# Designing a helical minibinder for a DUF1499 domain-containing protein

## The starting design

The starting design was a 63-residue minibinder that laid two helices against its target, a DUF1499 domain-containing protein.

Target sequence: MLSNSKLGVQDGKLAACPSSPNCVSTQAEDASKKMEPLPFKQTREETKAKLKTILEEYGRVSIEEEREDYIHATFKTKILRFTDDVEFYLDESAKVVHFRSASRIGYSDLGKNRSRMEEIRELYNQ

Starting binder sequence: SVYVEIIRLIRAFIREGRKFLRMVYRKARRGASDREIRDDLMEFLMQANKVAGIAAMKLRAHQ

A model of the two together, with the target as the first chain:
Amino acid sequence: MLSNSKLGVQDGKLAACPSSPNCVSTQAEDASKKMEPLPFKQTREETKAKLKTILEEYGRVSIEEEREDYIHATFKTKILRFTDDVEFYLDESAKVVHFRSASRIGYSDLGKNRSRMEEIRELYNQ
Amino acid sequence: SVYVEIIRLIRAFIREGRKFLRMVYRKARRGASDREIRDDLMEFLMQANKVAGIAAMKLRAHQ
């Protein structure tokens, strides 16, 4: 399985998850990979600022790309420093944040990508 | 070869995993919370599983 061949947003959509069980997305059709999007704060700008603060304080995270409606961050695992990609698309028309969290290599992540996004959701709702 | 790549990956995990577990052991002796220790052990298990999965995928792909 080729990893992360095309990250980013195209026509309002983040990349599809691969078949391997190491990806979650708010836009996935497969229920086992699906998560609910985050609602905006008051504005897209406030929403993005909140997400950036969470990422900057999370640990082992680098923001790789930032646009008005998009953030790409990499997360490094503790032991062998594998890279997971987390992307946020801030959809102004729907007033929600779509996201995708995926491992670059490997097969199963033992639920790591999902638990990461649930932890981010908890922080986002504080 | 793919076999050498797999062996190197496993050996790296054994080396770095032992260092990580020593750190977790020290935390536990110094009174770190149950949650912190459980999270560390889960991290170790997640990475062991990932190493096993990568190795298995490479073996299945190799003729």

Binder helix 1 rested on the target loop formed by Lys78, Ile79 and Leu80. Helix 2 ran past the same loop, across the target's strand residues Thr77, Phe82 and Asp84, and along a second loop containing Ile105 and Leu110, with target Lys112 alongside.

All structures here were modelled, and every reported effect rests on a computed assessment of the interface, not a measurement. Each variant was made from, and compared with, the best design so far, called the baseline.

## Around the target's Lys78 loop

The first variant was Ala12Val + Phe20Val. In helix 1, Ala12 grazed target Leu80, while Phe20 packed against Lys78 and Ile79. The variant was predicted to bind more weakly. It could not be placed reliably on the target, so losing the ring's cover over the loop is only a possible explanation.

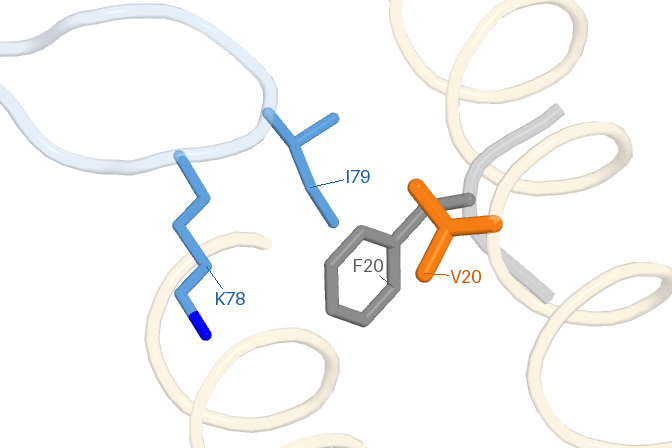
Phe20Val beside target Lys78 and Ile79, with the old side chain gray, the new one orange and target residues blue. Only one of the repeated predictions is pictured each time, with dashes for its possible hydrogen bonds; a bond that most other predictions lack is treated as absent in the text.

Phe13Val + Glu43Asp shortened a side chain on each helix. Phe13 lay against target Ile79 and Leu80. Glu43 packed on target Lys78, hydrogen-bonded to its backbone and formed a salt bridge with Lys112. Predicted affinity fell sharply. No trustworthy binding geometry emerged, and either mutation could have been responsible.

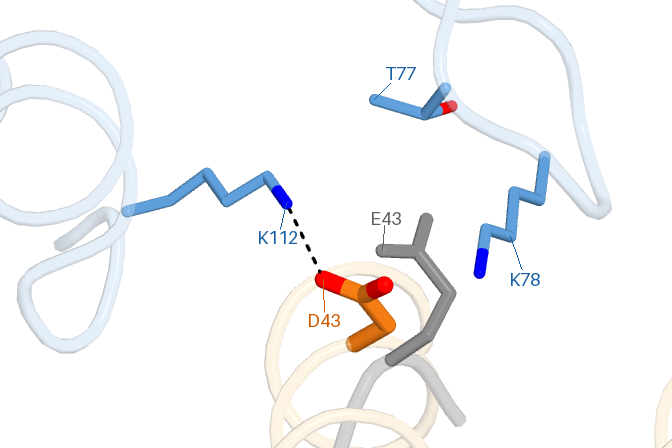
Glu43Asp with target Thr77, Lys78 and Lys112.

In Glu16Ser + Met57Phe, the outgoing Glu16 had rested on target Leu80, and Met57, far along helix 2, had brushed Met1 and Gly106. The modelled interaction got weaker. Ser16 only skimmed target Ile79 and Leu80, and Phe57 found no lasting partner, suggesting that a little packing was lost with nothing to replace it.

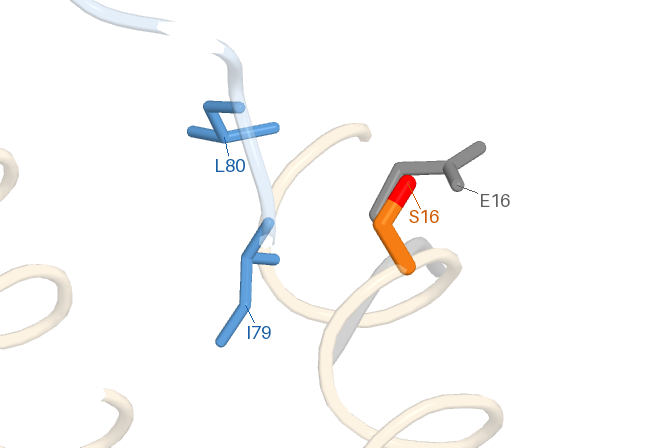
Glu16Ser with target Ile79 and Leu80.

Glu16Tyr + Phe20Pro altered the helix 1 residues covering target Leu80 and the Lys78–Ile79 pair, respectively. The combination was computed to be unfavorable, and its placement was uncertain. Proline lacks the backbone NH that a helix needs and may have distorted helix 1, so the variant said little about tyrosine.

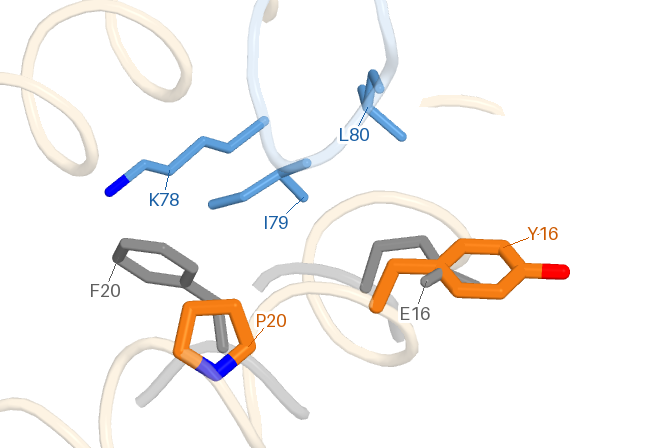
Glu16Tyr + Phe20Pro with target Lys78, Ile79 and Leu80.

Asp40Ile + Glu43Gln replaced two helix 2 acids, which formed salt bridges with target Lys78 and Lys112, respectively. This variant was predicted to bind much more weakly. The model gave no dependable arrangement, but removing both negative charges opposite the lysines was a plausible cause.

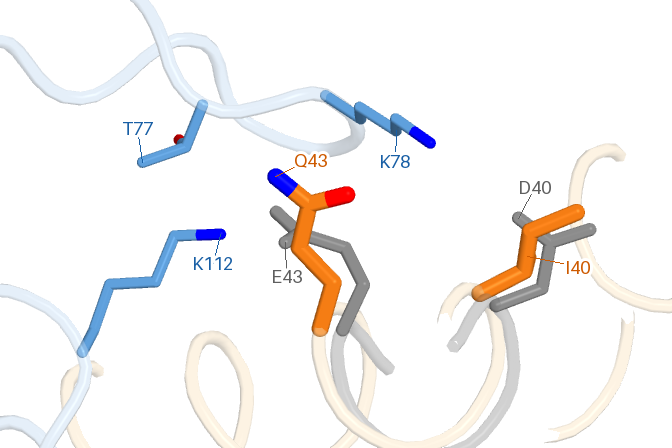
Asp40Ile + Glu43Gln, laid onto the earlier design's pose, with target Thr77, Lys78 and Lys112.

## The middle of helix 2 and the surrounding rim

Next came Glu16Arg + Met46Tyr. Glu16 leaned on target Leu80, and Met46, midway along helix 2, packed against Thr77 and Lys112. Predicted affinity rose, and both mutations entered the baseline. Tyr46 kept methionine's partners, added packing on target Asp84 and Asp109, and hydrogen-bonded to Asp84 and Ser103. Arg16 made only glancing contact with the loop, while binder Gln47 gained a hydrogen bond to the target's Ile79 backbone. A ring tipped with a hydroxyl seemed well suited to this polar site, although the two mutations were not separated.

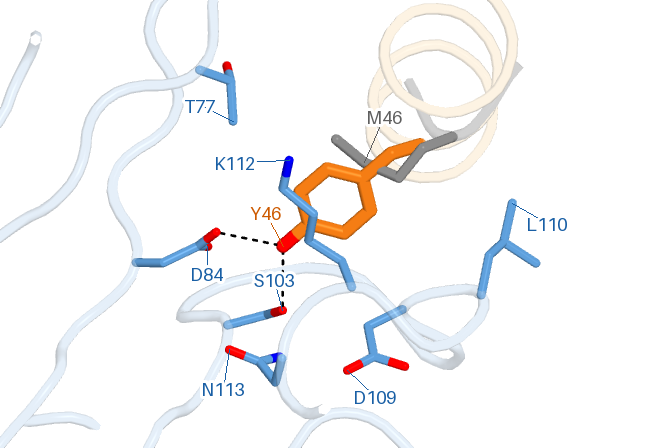
Met46Tyr among target Thr77, Asp84, Ser103, Asp109 and Lys112.

Asp40Trp + Leu45Phe put aromatic rings at the edge of helix 2. In this baseline's model, Asp40 only just reached target Lys78, and Leu45 grazed Leu110. The pair was predicted to be deleterious. Both rings remained on the fringe of the same target residues, so the added bulk apparently bought no packing, while a negative charge near Lys78 was lost.

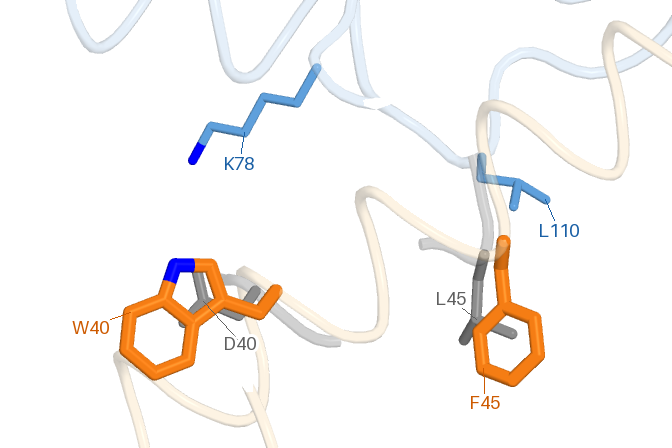
Asp40Trp + Leu45Phe with target Lys78 and Leu110.

Phe20Tyr + Gly53Ser added a hydroxyl to each helix. Phe20 covered target Lys78 and Ile79, whereas Gly53 had no consistent partner. The variant was predicted to bind more tightly and became the baseline. Tyr20 preserved the ring's packing, and Ser53 lightly touched target Gly106 and Tyr107. These small differences did not clearly explain the gain, though replacing glycine may have steadied helix 2.

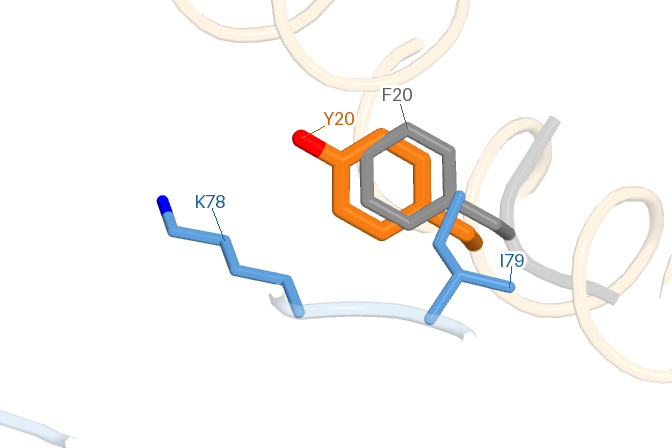
Phe20Tyr against target Lys78 and Ile79.

Tyr46Trp + Lys50Val changed two residues facing target Asp84. Tyr46 hydrogen-bonded to it and to Ser103. Lys50 formed a salt bridge with it, packed on target Phe82 and hydrogen-bonded to the Ile105 backbone. The modelled interaction weakened. Trp46 retained tyrosine's packing and Val50 lay against target Phe82 and Ile105, but those polar links all disappeared. Packing alone probably could not compensate for them.

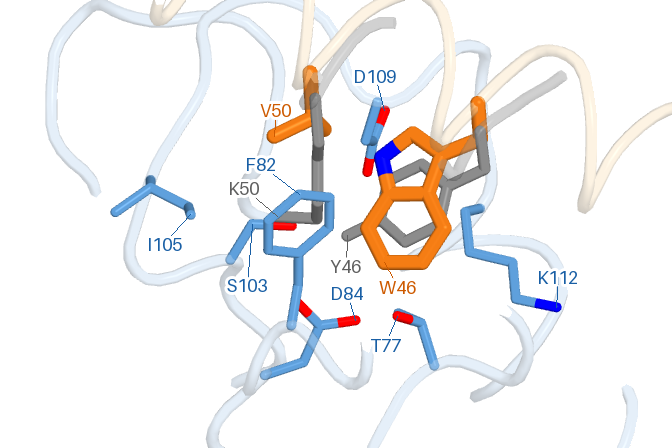
Tyr46Trp + Lys50Val with target Thr77, Phe82, Asp84, Ser103 and Ile105.

## The target's Thr77–Phe82 segment and its flanks

Gln47Glu exchanged an amide for a carboxylate of nearly the same shape in helix 2. Gln47 packed on target Thr77, Ile79 and Phe82, and hydrogen-bonded to Thr77 and the backbone of Ile79 and Leu80. Predicted affinity rose markedly, and Glu47 was carried forward. It kept those contacts and added a hydrogen bond to the target's Lys78 backbone. A carboxylate accepts hydrogen bonds through both oxygens, so it likely suited the loop's backbone NH groups better than an amide did.

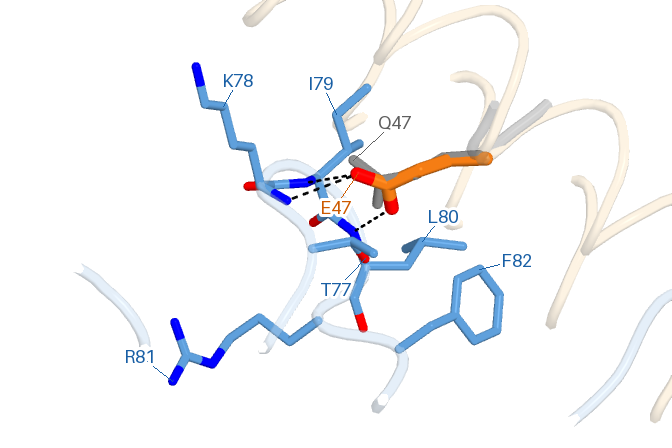
Gln47Glu beside the target segment from Thr77 to Phe82.

Gly17Lys introduced a long, charged side chain where helix 1 passed close to target Ile79, which glycine scarcely touched. It was computed to be strongly unfavorable. Lys17 made little contact itself, but binder Phe13 and Phe44 both lost their packing on Ile79, and binder Lys27 came near the like charge of target Lys78. Despite new packing by binder Arg16 and Glu43, the lysine appeared to have disturbed the fit around Ile79.

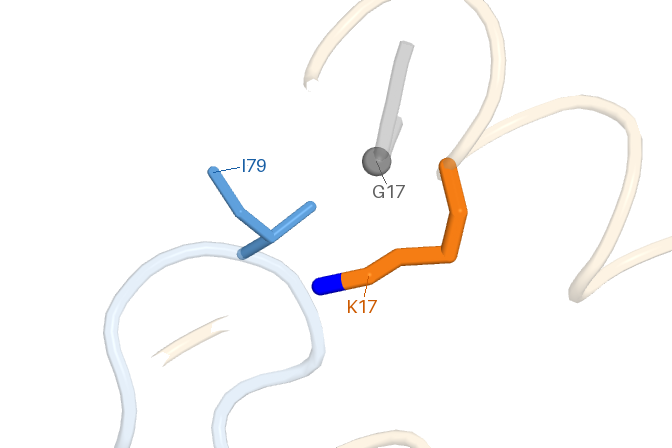
Gly17Lys next to target Ile79.

Glu43Ser + Val51Ile changed helix 2 on either side of Glu47. Glu43 linked the target's Lys78 backbone and Lys112, and Val51 sat on Phe82. Predicted affinity fell. Ser43 hardly reached either lysine. Ile51 added packing on target Leu80, while binder Glu47 lost its packing on Phe82. The missing polar links, crowding by isoleucine, or both could have accounted for the decline.

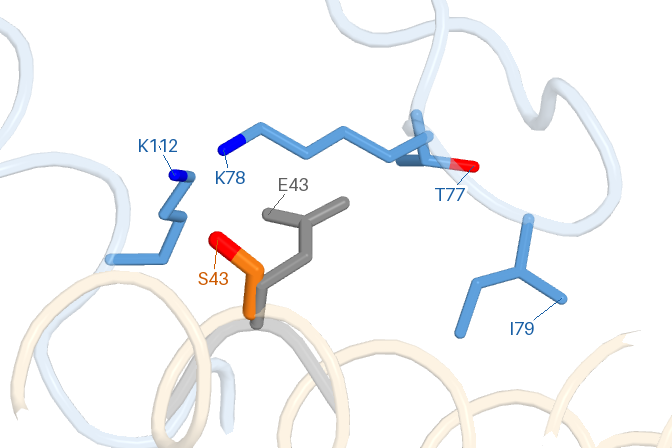
Glu43Ser with target Thr77, Lys78, Ile79 and Lys112.

Glu47Asp kept the charge but shortened the side chain that bonded to the target loop's backbone and packed on Thr77, Ile79 and Phe82. The variant was predicted to bind more weakly. Asp47 held the same hydrogen bonds but packed only on Ile79, and binder Arg16 and Glu43 lost their hydrogen bonds to the loop's backbone. Length therefore seemed to matter as well as charge.

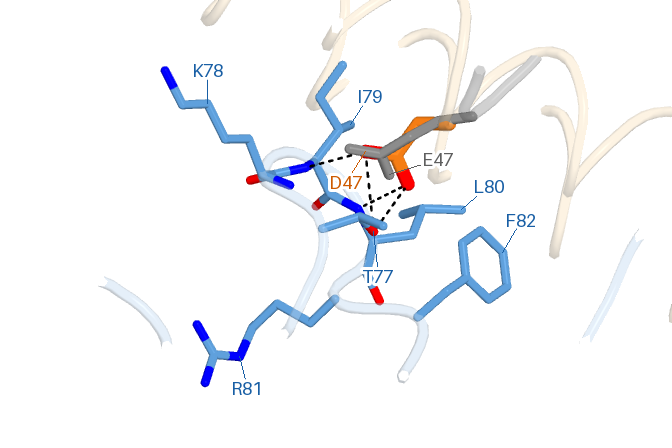
Glu47Asp beside the target segment from Thr77 to Phe82.

Tyr46Met + Glu47Gln restored two starting residues, replacing the tyrosine bonded to target Asp84 and Ser103 and the glutamate bonded along the Lys78–Leu80 backbone. The modelled interaction got far weaker. Met46 lost tyrosine's hydrogen bonds and its packing on Asp84, and Gln47 lacked the bond to Lys78. The earlier single mutation at position 47 suggested that glutamine contributed substantially, leaving methionine's share uncertain.

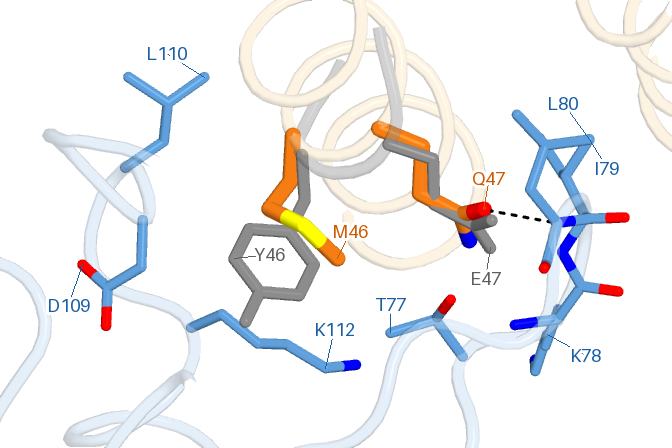
Tyr46Met + Glu47Gln with target Thr77 through Leu80, Asp109 and Lys112.

Asp40Glu + Glu43Asp swapped the lengths of the acids paired with target Lys78 and Lys112, respectively. The swap was predicted to be neutral, and the baseline was kept. Glu40 still paired with Lys78. Asp43 gave up the backbone hydrogen bond but formed salt bridges with both lysines, while binder Glu47 lost its packing on target Phe82. Charge seemed more important than exact length here. This hinted that Phe13Val drove the earlier loss with Phe13Val + Glu43Asp, although the backgrounds differed.

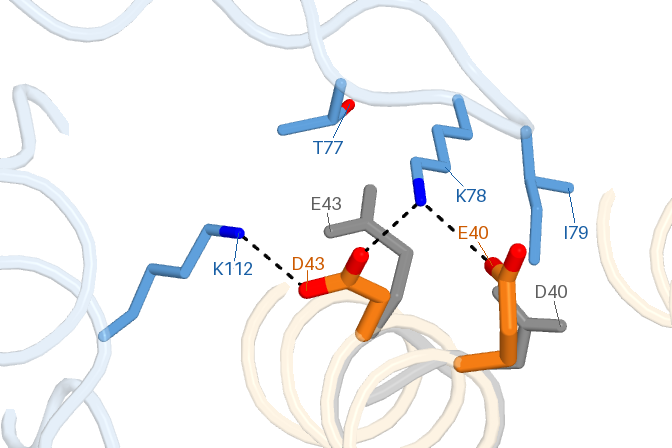
Asp40Glu + Glu43Asp with target Thr77, Lys78, Ile79 and Lys112.

Tyr46Asp placed a short acid where the ring had packed among target Thr77, Asp84, Asp109 and Lys112 and bonded to Asp84 and Ser103. It was predicted to be deleterious. Asp46 contacted only Lys112, through packing and a salt bridge. Binder Lys50 traded its hydrogen bond with the target's Ile105 backbone for one with Ser103, and binder Met42 settled against Leu110. Aspartate probably underfilled the site, and its charge may have been unwelcome near the target's aspartates.

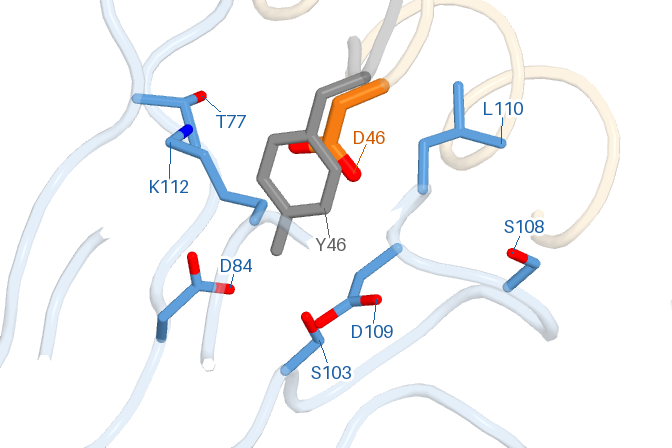
Tyr46Asp among target Thr77, Asp84, Ser103, Asp109 and Lys112.

## What the target wants from a binder

The best design carried Glu16Arg + Phe20Tyr + Met46Tyr + Gln47Glu + Gly53Ser. It was predicted to bind far more tightly than the starting design, with a confidently modelled interface.

Final binder sequence: SVYVEIIRLIRAFIRRGRKYLRMVYRKARRGASDREIRDDLMEFLYEANKVASIAAMKLRAHQ

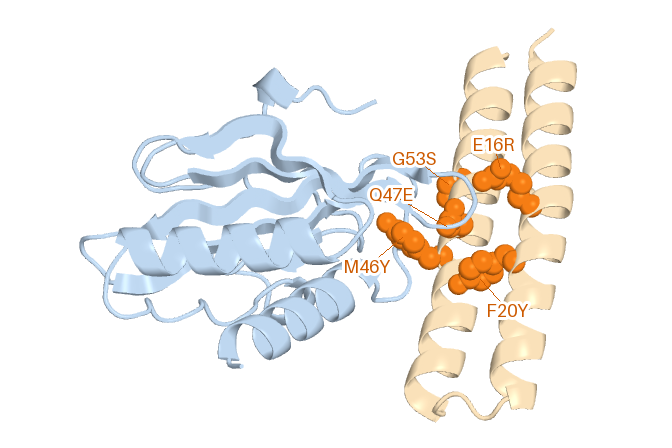
The whole final complex, with the target pale blue, the binder pale orange and side chains that differ from the start as orange spheres.

The predictions favored glutamate at binder position 47 most clearly, combining a carboxylate for the target's Lys78–Leu80 backbone with the length to pack on Thr77 and Phe82. At position 46 they favored tyrosine, which filled the site and bonded to target Asp84 and Ser103. Paired mutations also pointed toward acids at positions 40 and 43 opposite the target's lysines, lysine at 50 opposite Asp84, and aromatic rings at 13 and 20 around Ile79. Arg16 and Ser53 were retained, but their individual contributions remained unknown.

The predictions argued against lysine in place of Gly17 and against aspartate at 46 or 47. With less certainty, they also disfavored proline in helix 1, extra bulk at the rim, and exchanging the polar contacts of helix 2 for hydrophobic packing alone.